The starting design is a 75-residue helical minibinder, and its target is a DUF2505 domain-containing protein from Gammaproteobacteria, possibly just one domain of it.

Target sequence: MKFQQSLQYNKPSDEVIQLFGDPSYFERKFQKLNALAFDVLDQSSTGDQFSIKMKLTFPLSVPVPGFAKKVVGDTTTLIEQDSWDLAAKTGTLSVDIQGAPVKAVGQMKLVDQAGGCVNEISWDISCSVPLIGKKIEKLIADDIQAKGADDARVTNELLADNAGA

Starting design: NDDDDEDDEIKRQLIFILRFILRILDDGDEDDDELILKVLKYMMKLIKKVNGGKFHPLMKFIIKLYSKVMDRIRR

A model of the two together, with the target as the first chain:
């Protein structure tokens, strides 16, 4: 399943891309997004190339009935990798659910607009579960859209804090 | 370590699918009920194939869910 996402920021792309290349941004952001655990698995910064790979644990966003909680749990664990060319302001966002037959990859471009900038993301989601894979892809796409709105809100809060520093 | 890694991977995959089935069922749209029954049957076959036909606690949960969906269709 392919879809587009636009995340708007209240600062110019030159300021926003500096935040995206700052490893401390990710821990601060995911703490504000209610991550139960945050671990950096790999990180590199070479010239204009920045990459960070993270293991994230979140509470499930959908209530699980009490009888199901012991079987399906109440948390999910993700492996996320962000890779940016900080000069070109282009990158790749990869999200994997540990042990799941799902891959979500976003191609990112940060573009200036009046009053700030936008991260334009071209997503591709694949789920290889027989019979229901397409329905799962749609539900994950809905989650990505909802999570993107929260991510942008928190990022704008962090951008405002840096301005007051 | 290496002893039960395949069983654990399959269990994680089945748990992943079940989370989405529960989410779809929570929406209350009966149009999906026939699809959900087919997926639950597929999952039962998968767990039998890997587990050699032996009882598995996850199978009990899948059967319970299958019965709940059948009750919705019968009404």

The binder sits against a largely hydrophobic surface. Its first helix runs through the middle of the site, with Phe16 and Phe20 against target residues including Ile97, Val102, Ile136 and Leu139. The second helix meets the target loop around Leu131, and the third meets the target helix bearing Phe67 and Val71. All structures here are computed, and the effect of each mutation is inferred from them rather than measured.

## Trial 1: position 61

Phe61Val replaces an aromatic ring on the third helix that lies against the target's Phe67, Ala68 and Val71. The mutation is predicted to strengthen binding, and the variant becomes the working design. Valine keeps the same partners, while binder Leu22, Asp26 and Leu65 gain contacts with target Pro65, Pro63 and Phe67, respectively. A smaller hydrophobic side chain probably lets the neighboring surfaces settle together.

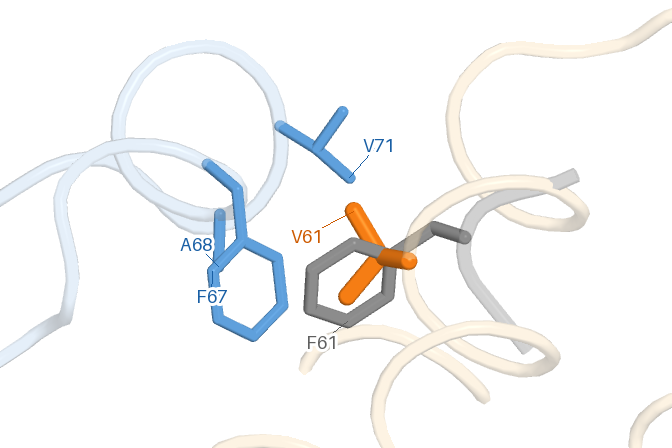
Phe61Val beside target Phe67, Ala68 and Val71, with the old side chain gray, the new one orange and target residues blue. Dashes in these pictures mark polar contacts in a single prediction; the text follows the consensus of the predictions, so the two can differ.

## Trial 2: position 27

Asp27Gln removes a charge from a first-helix position with no consistent target contact. Predicted binding is essentially unchanged, so the working design keeps Asp27. The glutamine only grazes target Leu139, and binder Leu22 picks up target Val72, apparently too little to matter.

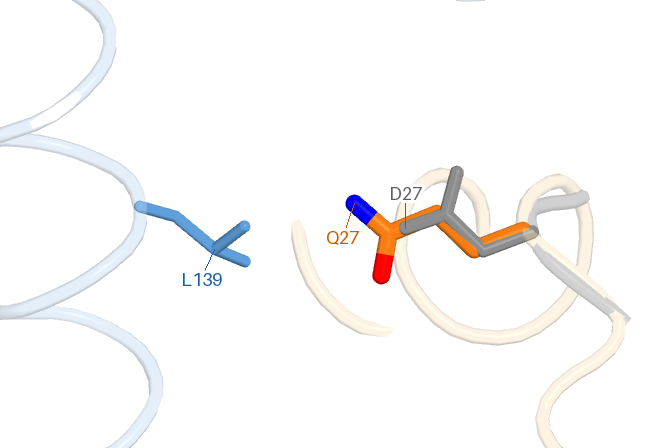
Asp27Gln near target Leu139.

## Trial 3: positions 12, 13, 22 and 68

Arg12Gln/Gln13Leu/Leu22Ile/Lys68Ile changes residues that touch the target's Gly99, Pro101, Pro65 and Phe67, respectively. This variant is expected to be a stronger binder, and all four mutations enter the working design.

Each new residue keeps its predecessor's partner, and binder Asp26 moves from target Pro63 to Val62. Leu13 and Ile68 put hydrocarbon side chains against nonpolar rings, which plausibly suits them better than glutamine and lysine do. No single mutation can be credited, though.

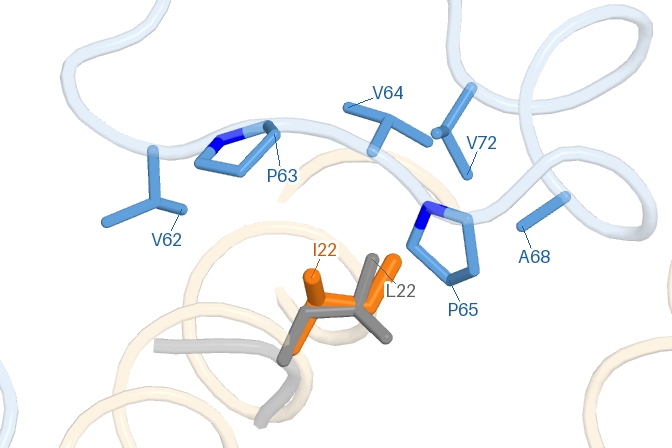
Leu22Ile beside the target's Val62 to Pro65 loop, Ala68 and Val72.

## Trial 4: position 57

Pro57Lys alters a third-helix residue that just brushes target Val71. It is predicted to be harmless but brings no gain, and is not kept. Lysine makes the same glancing contact, suggesting that this position contributes little.

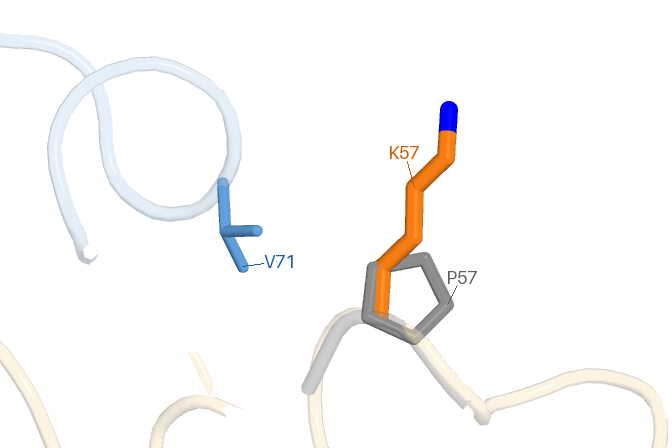
Pro57Lys near target Val71.

## Trial 5: positions 15, 16, 32 and 58

Ile15Ala/Phe16Tyr/Asp32Glu/Leu58Phe involves all three helices. Ile15 rests on target Val72, and Phe16 sits among Ile97, Ala100, Val102 and Ile136. Asp32 forms a salt bridge with target Lys135, and Leu58 touches Val71. Together the mutations are predicted to weaken binding, and they are dropped.

Tyr16, Glu32 and Phe58 keep their partners, but Ala15 hardly reaches target Val71 and Val72. Despite some new contacts, binder Arg19 and Arg23 lose hydrogen bonds to the target backbone, and Phe20 trades Ile140 for Ile132 and Lys135. Lost bulk at 15 or a hydroxyl in the nonpolar pocket around 16 could be unsettling the first helix.

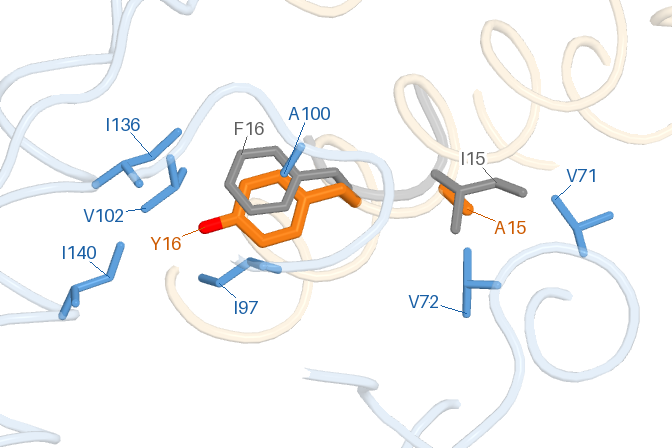
Phe16Tyr and Ile15Ala with target Val71, Val72, Ile97, Ala100, Val102 and Ile136.

## Trial 6: positions 16, 38, 42 and 65

Phe16Leu/Lys38Arg/Tyr42Glu/Leu65Pro again changes the ring in the target's Ile97 pocket. Of the other residues, Lys38 skims target Leu131, Tyr42 covers Pro130 and Leu131, and Leu65 meets Phe67. The variant is expected to be a much weaker binder and is set aside.

Leu16 no longer reaches target Val102 or Ile136, and Glu42, like Arg38, has only a faint contact with Leu131. Pro65 still touches target Phe67, but binder Ile68 loses it, and Arg23 loses its backbone hydrogen bond. An underfilled pocket, lost aromatic cover and a proline within a helix may each contribute.

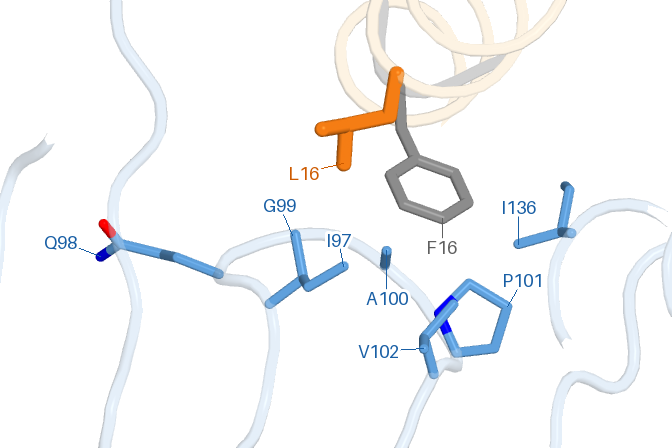
Phe16Leu beside target Ile97 to Val102 and Ile136.

## Trial 7: position 18

Leu18Glu puts an acid in place of a first-helix leucine that contacts target Val72. The prediction is that this greatly weakens binding, so Leu18 stays. The binder shifts on the target, leaving Glu18 in marginal contact with Leu139 and separating binder Ile24 from Lys135. Burying a carboxylate against valine is costly, which likely explains the displacement.

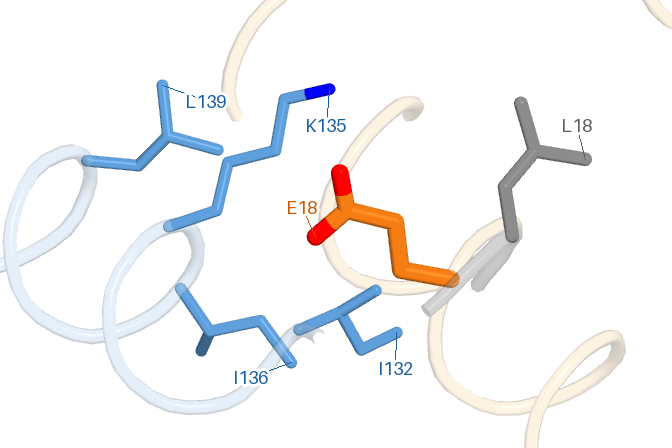
Leu18Glu near target Ile132, Lys135, Ile136 and Leu139, with the earlier binder laid onto the new pose.

## Trial 8: position 15

Ile15Val trims a methyl group from another residue facing target Val72. No real change in binding is predicted, and the working design retains isoleucine. Valine still reaches Val72, so a slightly shorter branched side chain seems sufficient.

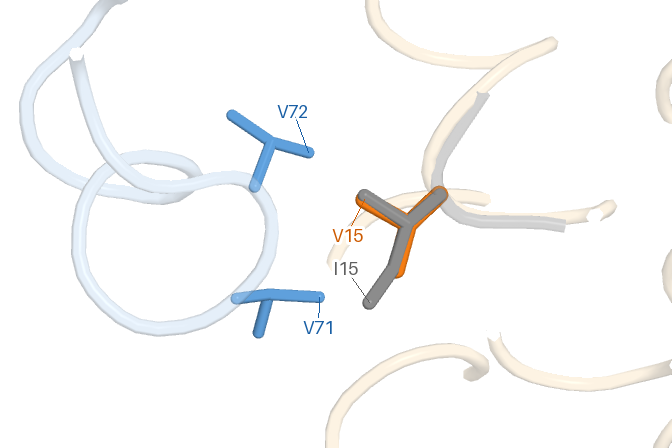
Ile15Val beside target Val71 and Val72.

## Trial 9: position 61

Val61Gln introduces an amide where valine meets the target's Phe67, Ala68 and Val71. It is predicted to be harmful, and valine is kept. Glutamine touches the same residues and even adds a hydrogen bond to the backbone of Phe67. That bond probably fails to repay the cost of taking a polar group out of water. With trial 1, this points to a preference for something both small and nonpolar.

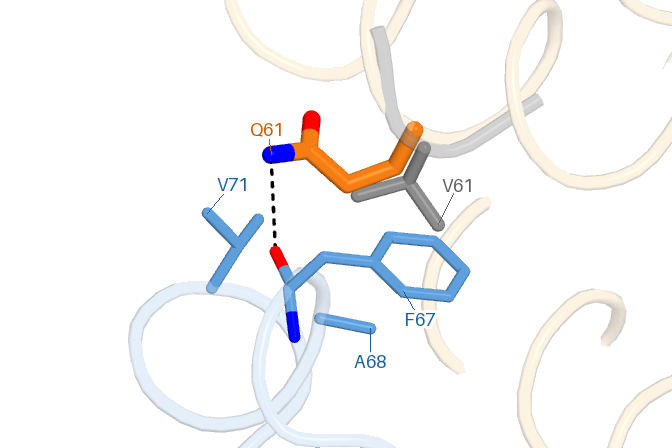
Val61Gln beside target Phe67, Ala68 and Val71.

## Trial 10: positions 16, 19, 22 and 39

Phe16His/Arg19Asn/Ile22Ala/Val39Arg changes the pocket phenylalanine along with Arg19, which touches target Leu60 and Val72 and hydrogen-bonds to the backbone of Val72 and Thr75. Ile22 lies against target Pro65, and Val39 against Leu131 and Ile132. The set is predicted to weaken binding severely and is discarded.

The variant cannot be placed reliably on the target, so its contacts offer no explanation. Making several interface residues shorter or more polar at once may simply leave too little to hold it.

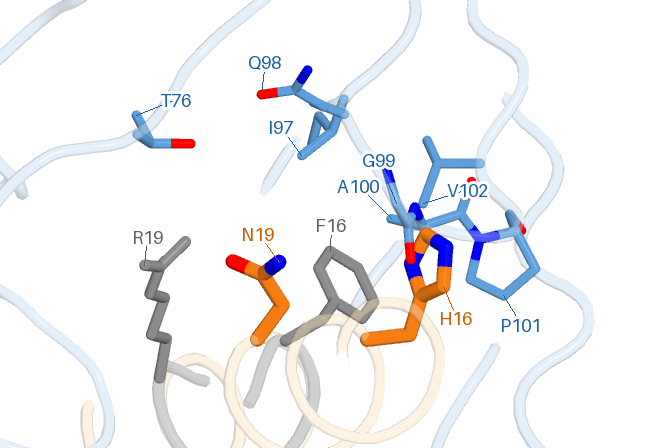
Phe16His and Arg19Asn with target Thr76 and Ile97 to Val102, the variant laid onto the earlier design's pose.

## Trial 11: position 12

Gln12Asp adds a negative charge to the residue beside target Gly99. The change is predicted to be neutral and is not adopted. Aspartate keeps the contact, and with no side chain on glycine to complement, the choice of polar residue may matter little.

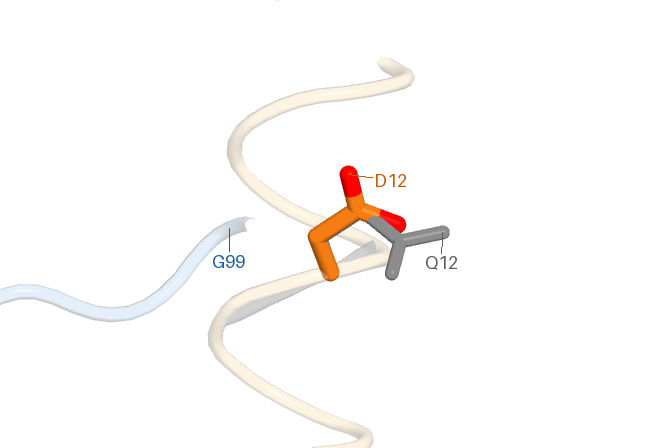
Gln12Asp beside target Gly99.

## Trial 12: position 13

Leu13Ile swaps the leucine against target Pro101 for its isomer. The variant is expected to bind about equally well, and Leu13 remains. Isoleucine also meets Pro101, so this contact appears indifferent to where the side chain branches.

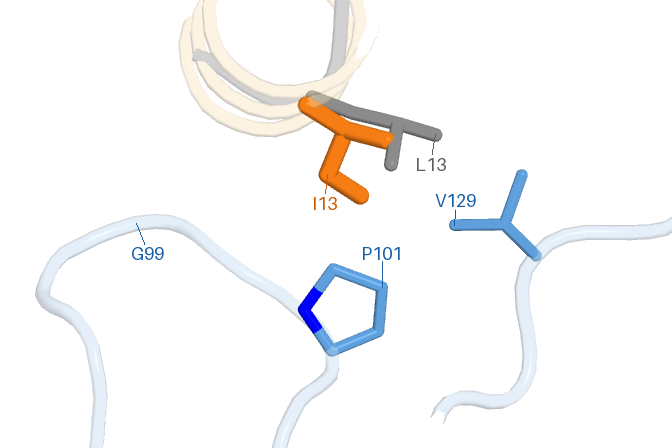
Leu13Ile with target Gly99, Pro101 and Val129.

## Trial 13: position 23

Arg23His replaces a first-helix arginine that touches target Val62 and Leu139, hydrogen-bonds to the Leu139 backbone and forms a salt bridge with Asp143. A weaker binder is expected, so the arginine stays. Histidine retains only the Val62 contact. Shorter and mostly uncharged, it presumably cannot both cover the hydrophobic residues and reach the acid beyond them.

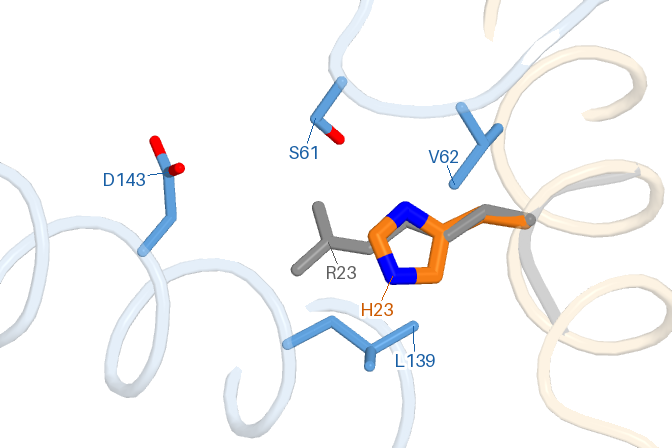
Arg23His with target Ser61, Val62, Leu139 and Asp143.

## Trial 14: position 64

Lys64Glu reverses the charge of a third-helix residue lying against target Phe67. This is predicted to be harmless, though without benefit, and the working design is unchanged. Glutamate also touches the ring, suggesting that the contact relies on the side chain's hydrocarbon stem more than its charged tip.

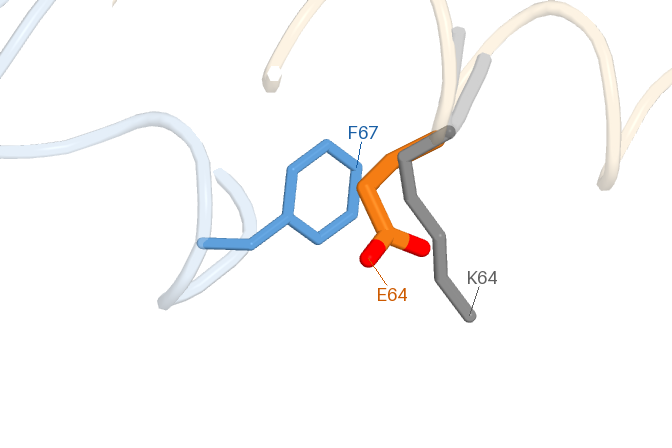
Lys64Glu beside target Phe67.

## Trial 15: position 32

Asp32Met removes the second-helix acid that pairs with target Lys135. Predicted binding stays about level, and Asp32 is retained. Methionine lies against target Ile132 and Lys135, while binder Asp29 takes over the salt bridge. Binder Lys38 also settles onto Leu131, and Ile24 loses Leu139. The substitute ion pair and added nonpolar contact may offset the losses.

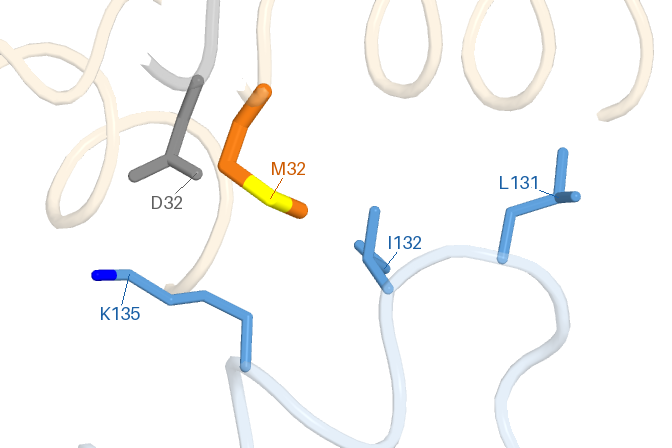
Asp32Met with target Leu131, Ile132 and Lys135.

## Trial 16: positions 15, 19, 20 and 38

Ile15Val/Arg19Asn/Phe20Trp/Lys38Arg changes Ile15 at target Val72, the backbone-bonding Arg19, and Lys38 at the fringe of Leu131. It also enlarges Phe20, which sits against target Ile136, Leu139 and Ile140. The combination is predicted to be harmful and is not carried forward.

Asn19 keeps Val72 but loses Leu60 and the backbone hydrogen bonds. Trp20 holds the same partners as phenylalanine, yet binder Arg23 comes away from Leu139. Since Ile15Val alone is neutral and Arg38 remains peripheral, the short asparagine or the bulky tryptophan is the likelier cause.

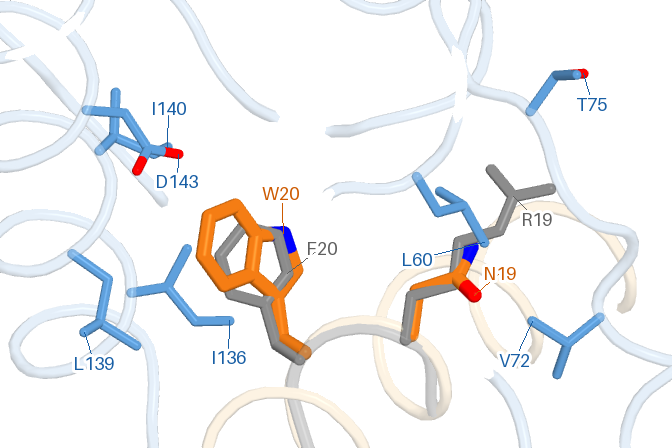
Phe20Trp and Arg19Asn with target Leu60, Val72, Thr75, Ile136, Leu139, Ile140 and Asp143.

## Trial 17: positions 23, 26, 32 and 35

Arg23Leu/Asp26Thr/Asp32Asn/Leu35Phe neutralizes the binder's salt-bridge partners for target Asp143 and Lys135. It also changes Asp26, next to target Val62, and Leu35, next to Leu131. These mutations are predicted to weaken binding, leaving the working design as it is.

Leu23 keeps Val62 and Leu139 but has neither the salt bridge nor the hydrogen bond, and Asn32 only brushes Lys135. Thr26 stays on Val62, and Phe35 adds Ile132. Losing arginine's polar contacts is a plausible cause, in line with trial 13, although the other changes may contribute.

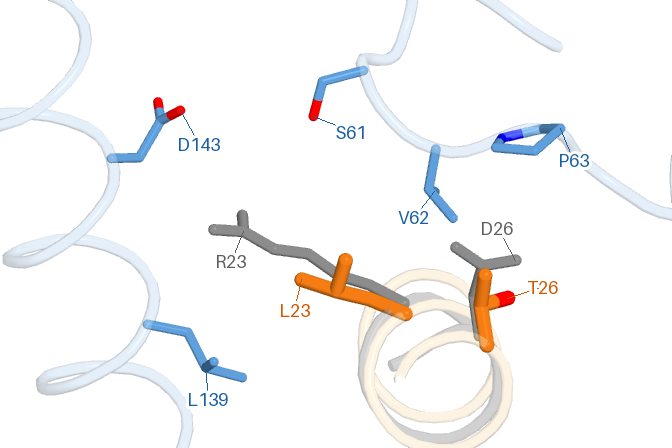
Arg23Leu and Asp26Thr with target Ser61, Val62, Pro63, Leu139 and Asp143.

## Trial 18: position 17

Ile17Arg places a long, charged side chain where the first helix meets target Val129. The variant is expected to be a weaker binder, and Ile17 is kept. Arginine still touches Val129, so the contacts alone do not explain the result. Its charge may be poorly accommodated beside this nonpolar loop.

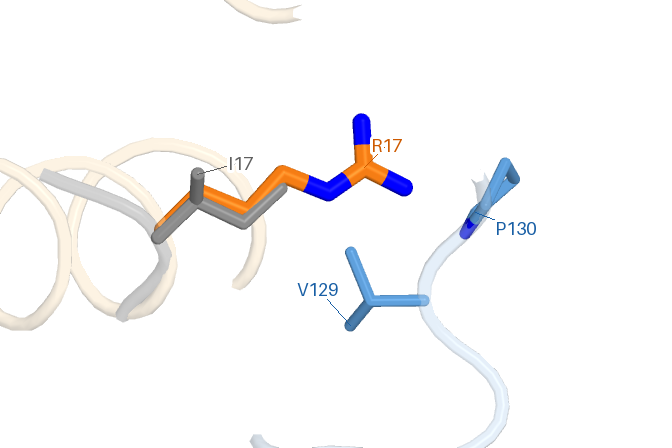
Ile17Arg beside target Val129 and Pro130.

## The final design

The best design overall comes from trial 3 and carries Arg12Gln/Gln13Leu/Leu22Ile/Phe61Val/Lys68Ile. It is expected to be a stronger binder than the starting design, and its interface is modelled with confidence.

Final sequence: NDDDDEDDEIKQLLIFILRFIIRILDDGDEDDDELILKVLKYMMKLIKKVNGGKFHPLMKVIIKLYSIVMDRIRR

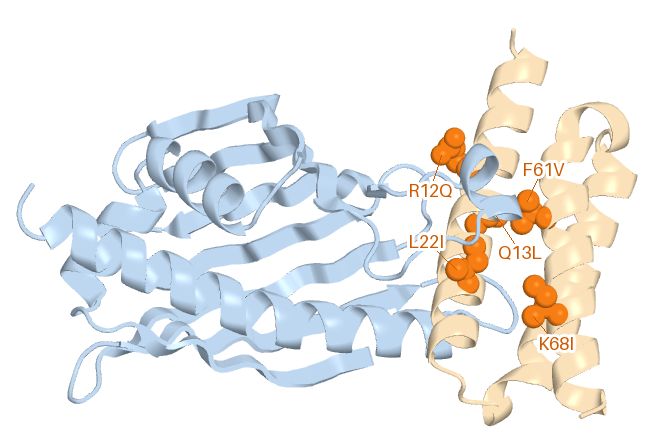
The final complex, with the target pale blue, the binder pale orange and the side chains that differ from the start as orange spheres.

## What this target wants

The predictions favor a hydrophobic first helix at the center of the interface. Binder Ile17 and Leu18 should stay nonpolar against target Val129 and Val72, and position 15 takes isoleucine or valine. Phenylalanine is the best-supported choice at 16, in the pocket by Ile97 and Val102, and at 20, against Ile136, Leu139 and Ile140, though alternatives appear only alongside other mutations.

Long arginines supply the main polar contacts: Arg23 pairs with target Asp143, and, on less direct evidence, Arg19 is worth keeping for its bonds to the target backbone. On the flanks, the favored design covers the target's Leu131 loop with Leu35, Val39 and Tyr42, and meets Phe67 with Leu65, Ile68 and a small, nonpolar Val61. Binder positions 12, 13, 27, 32, 57 and 64 each tolerate the single substitution tested.

The predictions argue against charge at 17 or 18, a bulky ring or an amide at 61, and shortening Arg23. An added hydrogen bond is no guarantee of improvement when it brings a polar group onto this hydrophobic surface.